The target is a DUF2922 domain-containing protein from Clostridium: MSKLLVMNFITNKGKKMNIKVKDIKPDIEEETVAEVMNAIIDKNVFLSAAGKPVEIASAQVVETTVTDIDV

The starting binder is a nanobody (VHH) of 121 residues: EVQLVESGGGLVQPGGSLRLSCAASGRLFPIYSVGWFRQAPGKGRELVASIRLVTGSTYYPDSVEGRFTISRDNAKRMVYLQMNSLRAEDTAVYYCAASLGTDSPERVRYWGQGTQVTVSS

Predicted starting complex, target first:
Amino acid sequence: MSKLLVMNFITNKGKKMNIKVKDIKPDIEEETVAEVMNAIIDKNVFLSAAGKPVEIASAQVVETTVTDIDV
Amino acid sequence: EVQLVESGGGLVQPGGSLRLSCAASGRLFPIYSVGWFRQAPGKGRELVASIRLVTGSTYYPDSVEGRFTISRDNAKRMVYLQMNSLRAEDTAVYYCAASLGTDSPERVRYWGQGTQVTVSS
């Protein structure tokens, strides 16, 4: 079972962008996510064709489960 | 959602002091910063102080630097504005505001109702 953190931002060009982090801890806290998203804005190290992130929009943890079916 | 409620406004003489409080309720993620804006009659809203909730870093424009101090108590979900050496030009409605990004009016997502501050003899 793997968990993906998806962090969504609005850029300085008014466009949407996201940053994804694979294999996060299963018990990641909202406060930790807020700290990471703040750092992304402050450090300006994640750039895209849509611009740089300047505003926090949302975040999700996406979980994928694979279950084998005996047939 | 976040709800912001200001208190502590009032009438004060020049040179006096007031402390404004902003109580935040609701879920604070994804708040980036909380600030105080003021609006004098016939003018736009002007940022007078802001504080980053995560880092505690503060900002003040030159017009209030050294006279106003913003602080936070994250455990109580409170942000405070200490206003010293008040002048007549500080008369305005003061708003608590929460932003989701870098400090600018366009990134403010939540406004309080405002509290009147009047500085007069």
């Amino acid at each position: 079972m793997s968990k993906l953190l998806v962090m969504n931002f609005i850029t300085n060009k008014g466009k949407k962008m996201n940053i994804k982090v694979k294999d996060i801890k299963p018990d990641i806290e909202e406060e930790t996510v807020a700290e990471v998203m703040n750092a992304i804005i402050d450090k300006n190290v994640f750039l895209s064709a849509a611009g740089k992130p300047v505003e926090i929009a949302s975040a999700q943890v996406v979980e994928t489960t694979v279950t084998d079916i005996d047939v | 959602e976040v709800q912001l409620v200001e208190s502590g406004g009032g009438l004060v003489q020049p040179g006096g002091s007031l402390r404004l409080s902003c109580a935040a309720s609701g879920r604070l993620f994804p708040i980036y910063s909380v600030g105080w804006f003021r609006q004098a009659p016939g003018k736009g809203r002007e940022l007078v102080a802001s504080i980053r909730l995560v880092t505690g870093s503060t900002y003040y424009p030159d017009s209030v630097e050294g006279r106003f101090t913003i602080s936070r108590d994250n455990a109580k979900r409170m942000v405070y504005l200490q206003m010293n050496s008040l002048r007549a030009e500080d008369t305005a409605v003061y708003y608590c505001a929460a932003s989701l990004g870098t400090d600018s009016p366009e990134r403010v997502r939540y406004w309080g109702q405002g509290t009147q501050v009047t500085v007069s003899s």

The site spans a helical face of the target, from E30 to D42, and a strand, from V54 to A59. Binder CDR1 reaches both, CDR2 lies against the helix, and CDR3 forms backbone hydrogen bonds with the strand. Residues are numbered sequentially along each chain, not by an antibody scheme. All structures and binding outcomes are computational estimates, and none has been measured. Each candidate is made from, and compared with, the best design so far, called the template.

The first candidate carries F29Y and Y32W in CDR1. Binder F29 rests against target V33, A34, M37 and A59, while Y32 contacts target N38 and I41 and hydrogen-bonds to D42. Predicted affinity worsens, and the starting design remains the template. No reliable binding geometry emerges, so the effects of the added hydroxyl and the larger ring cannot be separated.

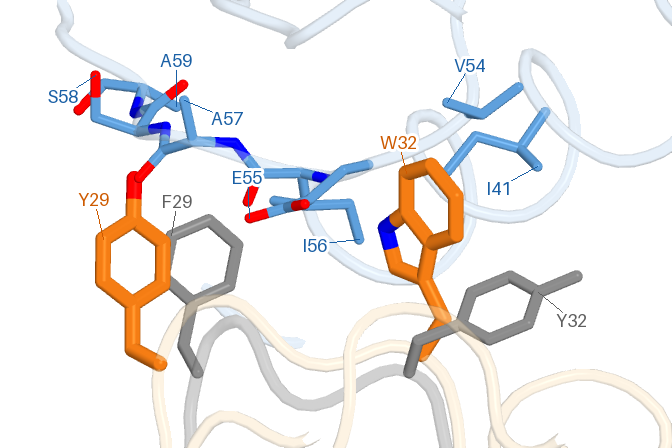
F29Y and Y32W are overlaid on the template's pose beside target I41 and V54 to A59, with old side chains gray, new ones orange and target residues blue. These views use one predicted model apiece and draw its polar contacts as dashes; some don't hold up in repeat predictions, and the text doesn't count them.

R52P replaces a CDR2 arginine that hydrogen-bonds to target N38 and forms a salt bridge with D42. The computed call is worse, and the edit is dropped. The candidate cannot be placed with confidence. Proline can supply neither side-chain interaction and may also distort the loop.

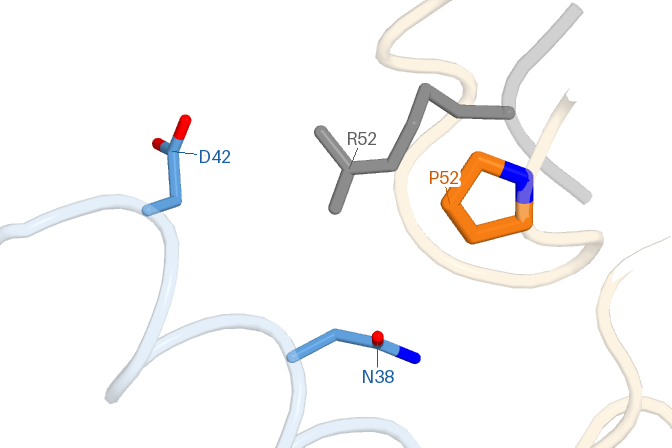
R52P is shown with target N38 and D42.

T55I and L100T come together. Binder T55 in CDR2 has no consistent target contact, while L100 in CDR3 lies against target E55 and shares a backbone hydrogen bond with I56. Binding is tentatively predicted to improve, and both edits enter the template. T100 keeps the leucine's contacts and adds a hydrogen bond to target E55, and binder F29 gains contact with target S58. A hydroxyl plausibly suits the neighboring carboxylate better than a hydrocarbon does. Binder I55 still lacks a steady partner, although an indirect contribution cannot be excluded.

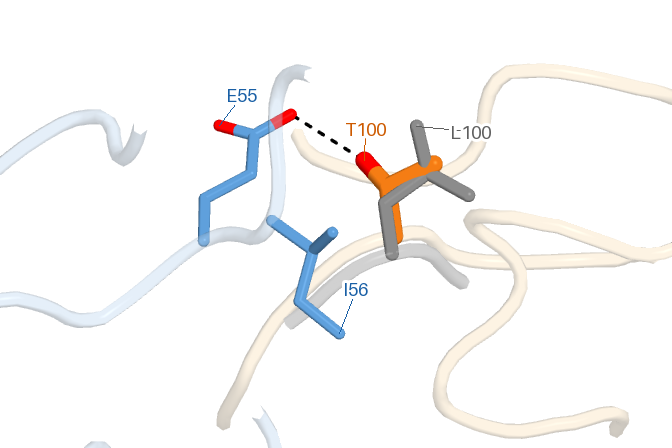
L100T is shown with target E55 and I56.

I55V shortens that unengaged CDR2 residue, and R107E replaces a CDR3 arginine that contacts target V54 and forms a salt bridge with E55. Modelled affinity worsens sharply, and neither edit is kept. The binding arrangement is uncertain, but repulsion between the new glutamate and target E55 is a likely contributor.

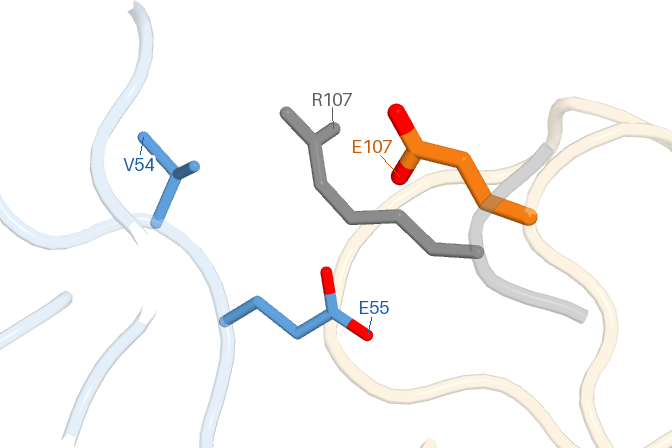
R107E is overlaid on the template's pose near target V54 and E55.

V54Y enlarges a CDR2 valine that sits against target E35 and N38. The predicted call is essentially no difference, so valine stays. Tyrosine retains both contacts and also reaches target A34, suggesting that this part of the helix accommodates a ring without rewarding it.

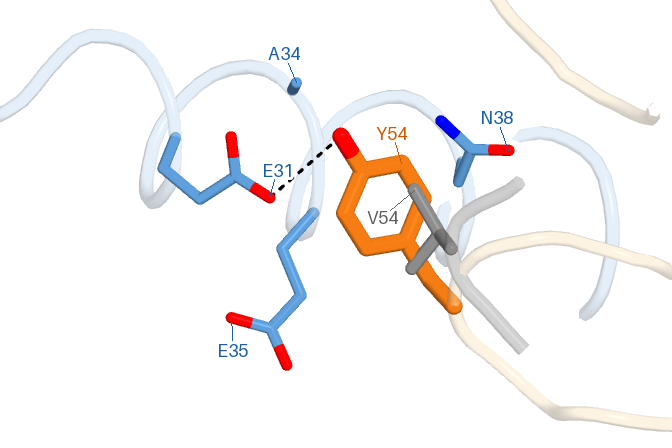
Binder V54Y is shown with target E31, A34, E35 and N38.

V54G removes the same binder side chain, while T100S trims the threonine that contacts target E55 and I56. Binding after these edits is expected to be much reduced, and the template stands. No dependable complex is obtained. Serine keeps the hydroxyl, so lost packing at either position or greater loop flexibility may be responsible.

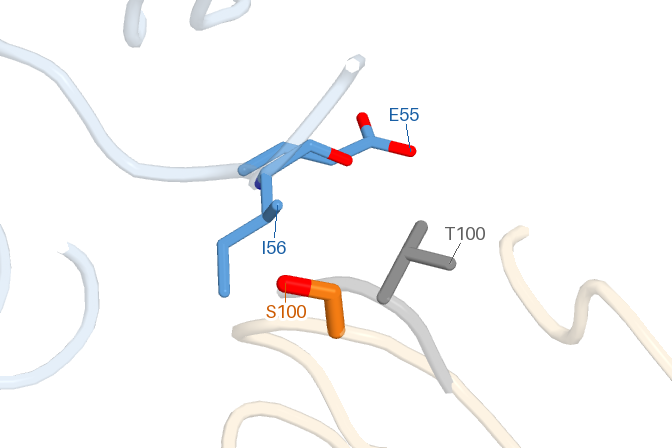
T100S is overlaid on the template's pose beside target E55 and I56.

F29L and R52L introduce two leucines. Binder F29 now spans target E30, V33, A34, M37, I56, S58 and A59, and R52 bonds to target N38 and D42. Predicted affinity falls steeply, and the pair is discarded. The model finds no convincing placement. Leucine offers neither the ring's broad surface nor the arginine's charge, and either loss could matter.

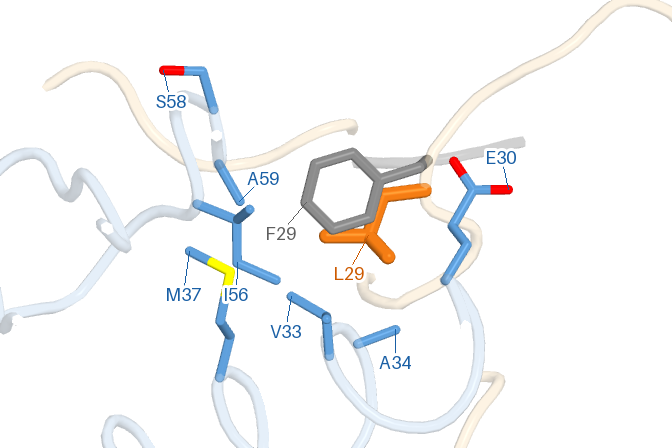
F29L is overlaid on the template's pose among target E30, V33, A34, M37, I56, S58 and A59.

V54N is paired with G101W. Binder V54 contacts target E35 and N38, and G101 in CDR3 only grazes target V54 and E55. The computed call is far worse, leaving the template unchanged. The pose is unresolved. Tryptophan may crowd the backbone pairing on either side of it, although the polar asparagine could also impair packing on the helix.

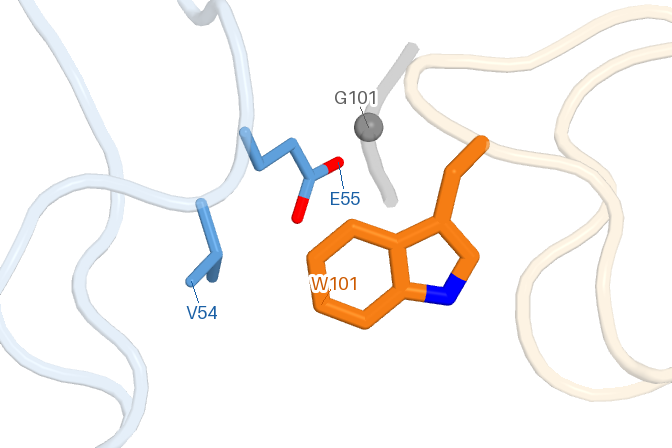
G101W is overlaid on the template's pose next to target V54 and E55.

P30Y and R107Y place tyrosines in CDR1 and CDR3. Binder P30 touches target I56, and R107 lies against target V54 and E55, pairing with the latter's charge. Modelled binding improves, and both edits are carried forward. Y30 contacts target A57 and S58, while Y107 preserves the arginine's packing without its salt bridge. Binder T102 gains packing against target V54, whereas binder R27 loses its salt bridge to target E30 and F29 leaves target S58. A better fit along the strand may outweigh these losses, but neither tyrosine can be credited alone.

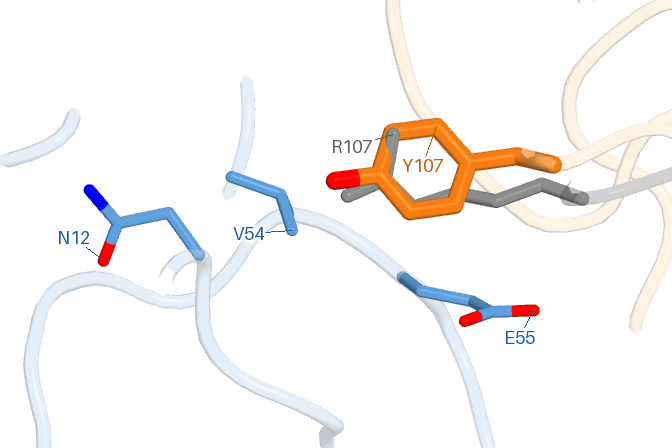
R107Y is shown with target N12, V54 and E55.

F29L is next combined with Y32H. In this template, binder F29 contacts target E30, V33, A34, M37 and A59, and Y32 still engages target N38, I41 and D42. Expected affinity worsens greatly, and both original residues stay. No trustworthy pose results, possibly because the smaller side chains cover too little of the helix.

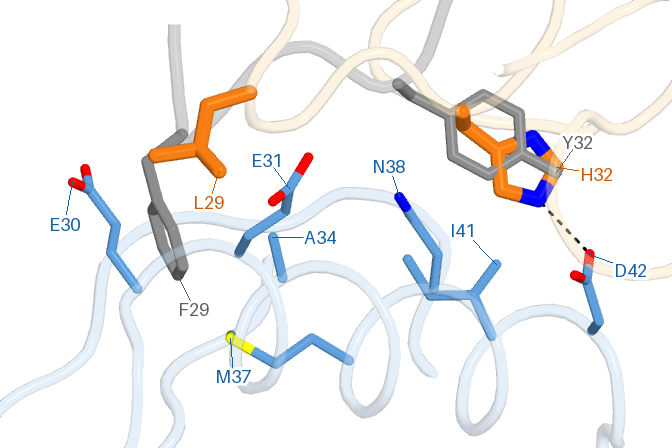
F29L and Y32H are shown with target E30, E31, A34, M37, N38, I41 and D42.

Y107N and R109K alter CDR3, where Y107 covers target V54 and E55 and R109 forms a salt bridge with E55. The predicted call is much worse, and the edits are set aside. The new contacts cannot be assigned reliably. Asparagine has less packing surface than tyrosine or arginine, and lysine keeps the charge but lacks arginine's forked hydrogen-bonding group, so either edit may contribute.

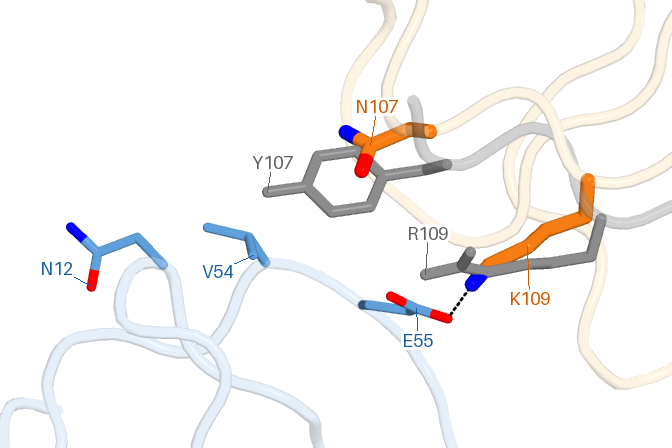
Y107N and R109K are shown with target N12, V54 and E55.

G101F alone replaces the binder glycine that skims target V54 and E55. Binding is predicted to be greatly reduced, and glycine is retained. Although the complex is poorly defined, the loss here belongs to a single edit. As may also be true of tryptophan, the ring probably obstructs the approach to the strand or disfavors a backbone shape that glycine allows.

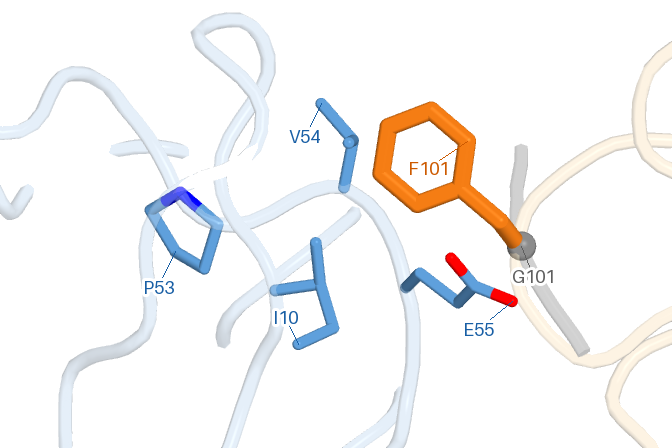
G101F is overlaid on the template's pose near target I10, P53, V54 and E55.

Y30T replaces the binder ring lying against target A57 and S58, and T100L restores leucine where threonine hydrogen-bonds to target E55. Computed affinity worsens, so the template holds. T30 contacts target I56, while L100 keeps its packing and backbone bond but lacks the hydrogen bond to E55. Binder F29 also loses target M37. The result fits a useful role for the T100 hydroxyl without isolating it.

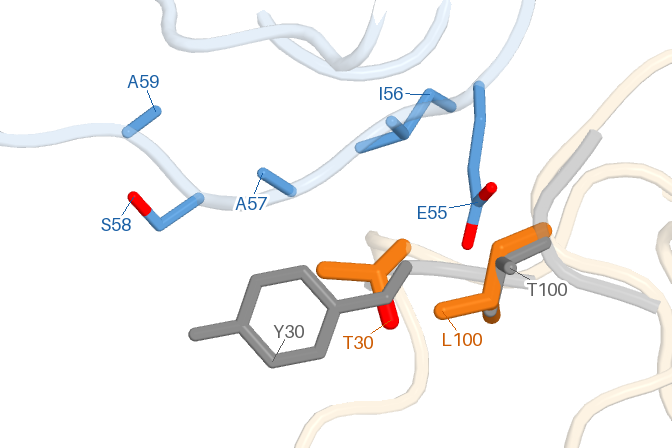
T100L and Y30T are shown with target E55 to A59.

Y30L exchanges the same tyrosine, beside target A57 and S58, for an aliphatic side chain. The modelled call is better, and this candidate becomes the template. L30 only brushes target I56, A57 and S58, and binder F29 loses contact with target V33 and A34. These contacts do not explain the gain.

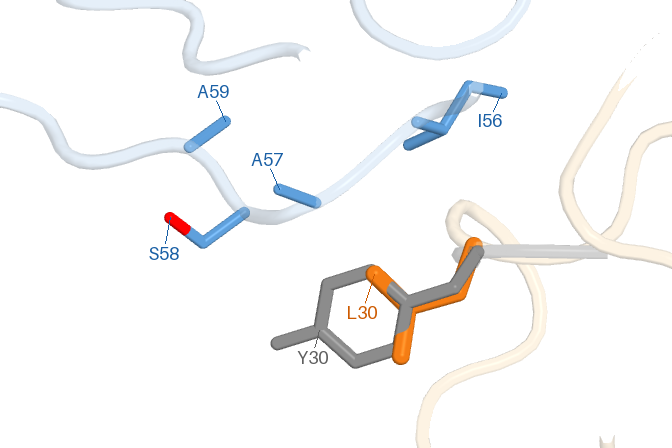
Y30L is shown with target I56, A57, S58 and A59.

F29H changes the binder ring that now contacts target E30, M37, S58 and A59. Binding is tentatively predicted to be reduced, and the edit is not kept. H29 retains packing only against target E30, although binder L30 settles against target I56 and S58. The smaller, more polar ring seems less able to span the nonpolar surface between helix and strand.

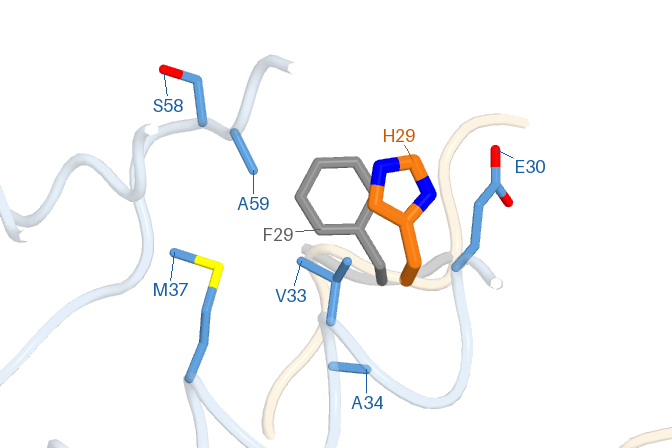
F29H is shown with target E30, V33, A34, M37, S58 and A59.

L30Q and Y32F edit CDR1, where L30 lightly touches the target strand and Y32 contacts target N38 and I41 and hydrogen-bonds to D42. Predicted affinity declines, and neither edit is adopted. Q30 makes only marginal contact, and F32 keeps the packing but loses the hydrogen bond. Binder F29 gains target V33, A34 and I56, while binder V54 loses target A34. The missing hydroxyl is a plausible cause, though glutamine may share responsibility.

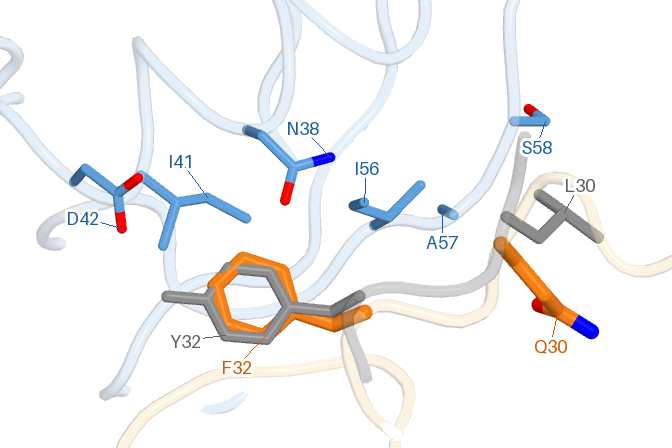
Y32F and L30Q are shown with target N38, I41, D42, I56, A57 and S58.

L28E accompanies T102V. Binder L28 in CDR1 scarcely reaches target E30, while T102 in CDR3 sits against target I41 and V54 and shares a backbone hydrogen bond with the latter. The computed call is far worse, and the template is kept. No clear binding mode emerges. The glutamate may repel target E30, or the loop may depend on the threonine hydroxyl that valine lacks.

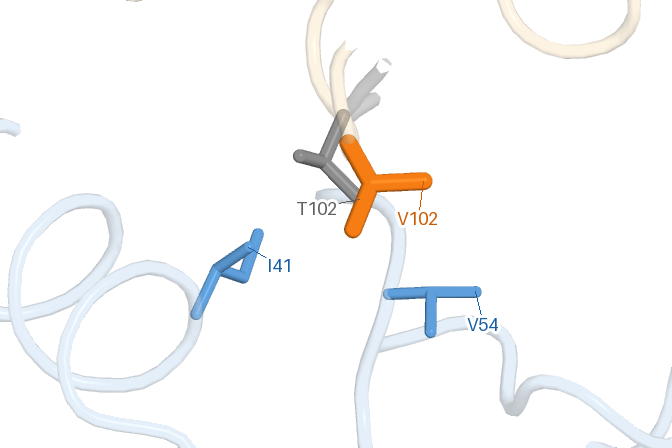
T102V is shown with target I41 and V54.

F29Y is made on its own, replacing the phenylalanine against target E30, M37, S58 and A59. Predicted binding improves, and the edit is adopted. Y29 keeps those contacts, recovers target V33 and A34, and hydrogen-bonds to the backbone of A59. The backbones of binder L28 and Y29 also bond to target E30. The hydroxyl probably anchors the ring to the strand while preserving its packing on the helix. This points to Y32W as the liability in the first candidate, although the template has since changed.

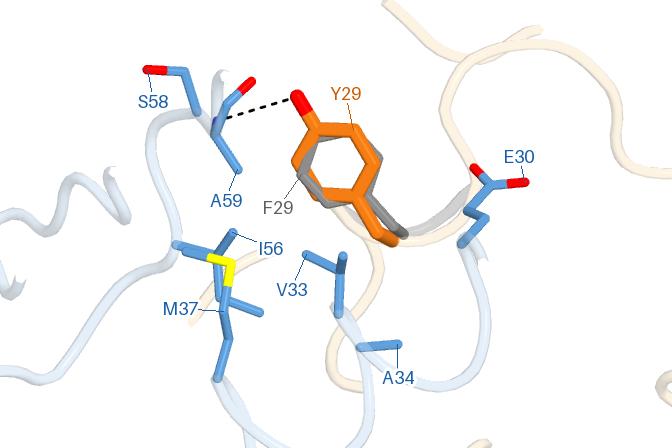
F29Y is shown with target E30, V33, A34, M37, I56, S58 and A59.

This last candidate is the best overall and is predicted to bind far better than the start, with moderate confidence in its modelled interface. It carries F29Y, P30L, T55I, L100T and R107Y.

Its sequence is: EVQLVESGGGLVQPGGSLRLSCAASGRLYLIYSVGWFRQAPGKGRELVASIRLVIGSTYYPDSVEGRFTISRDNAKRMVYLQMNSLRAEDTAVYYCAASTGTDSPEYVRYWGQGTQVTVSS

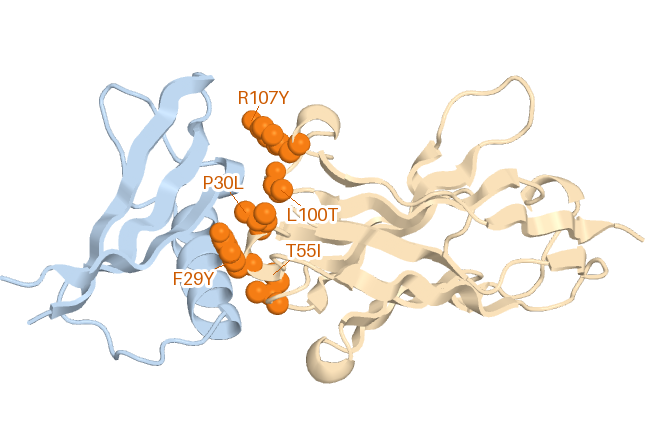
The whole final complex is shown with the target pale blue, the binder pale orange and the side chains that differ from the start as orange spheres.

Overall, the predictions favor a binder that holds the target's helix and strand together. At binder position 29 they favor tyrosine, whose ring covers target V33, A34 and M37 while its hydroxyl reaches the strand backbone. Farther along the helix, they favor keeping binder Y32 and R52 as hydrogen-bonding and positively charged partners for target D42, with a packing side chain, valine or tyrosine, at binder position 54. Leucine is preferred at binder position 30, for reasons the contacts leave open.

Along the strand, the favored CDR3 pairs its backbone with target I56 and V54 through T100 and T102, with glycine between them. It surrounds target E55 with the T100 hydroxyl, the Y107 ring and the R109 charge. Single edits argue against histidine at binder position 29, proline at 52 and a bulky ring at 101. Paired edits suggest, less directly, avoiding leucine at 29, replacements for Y32, small or polar residues at 54, and acidic side chains facing target E30 or E55.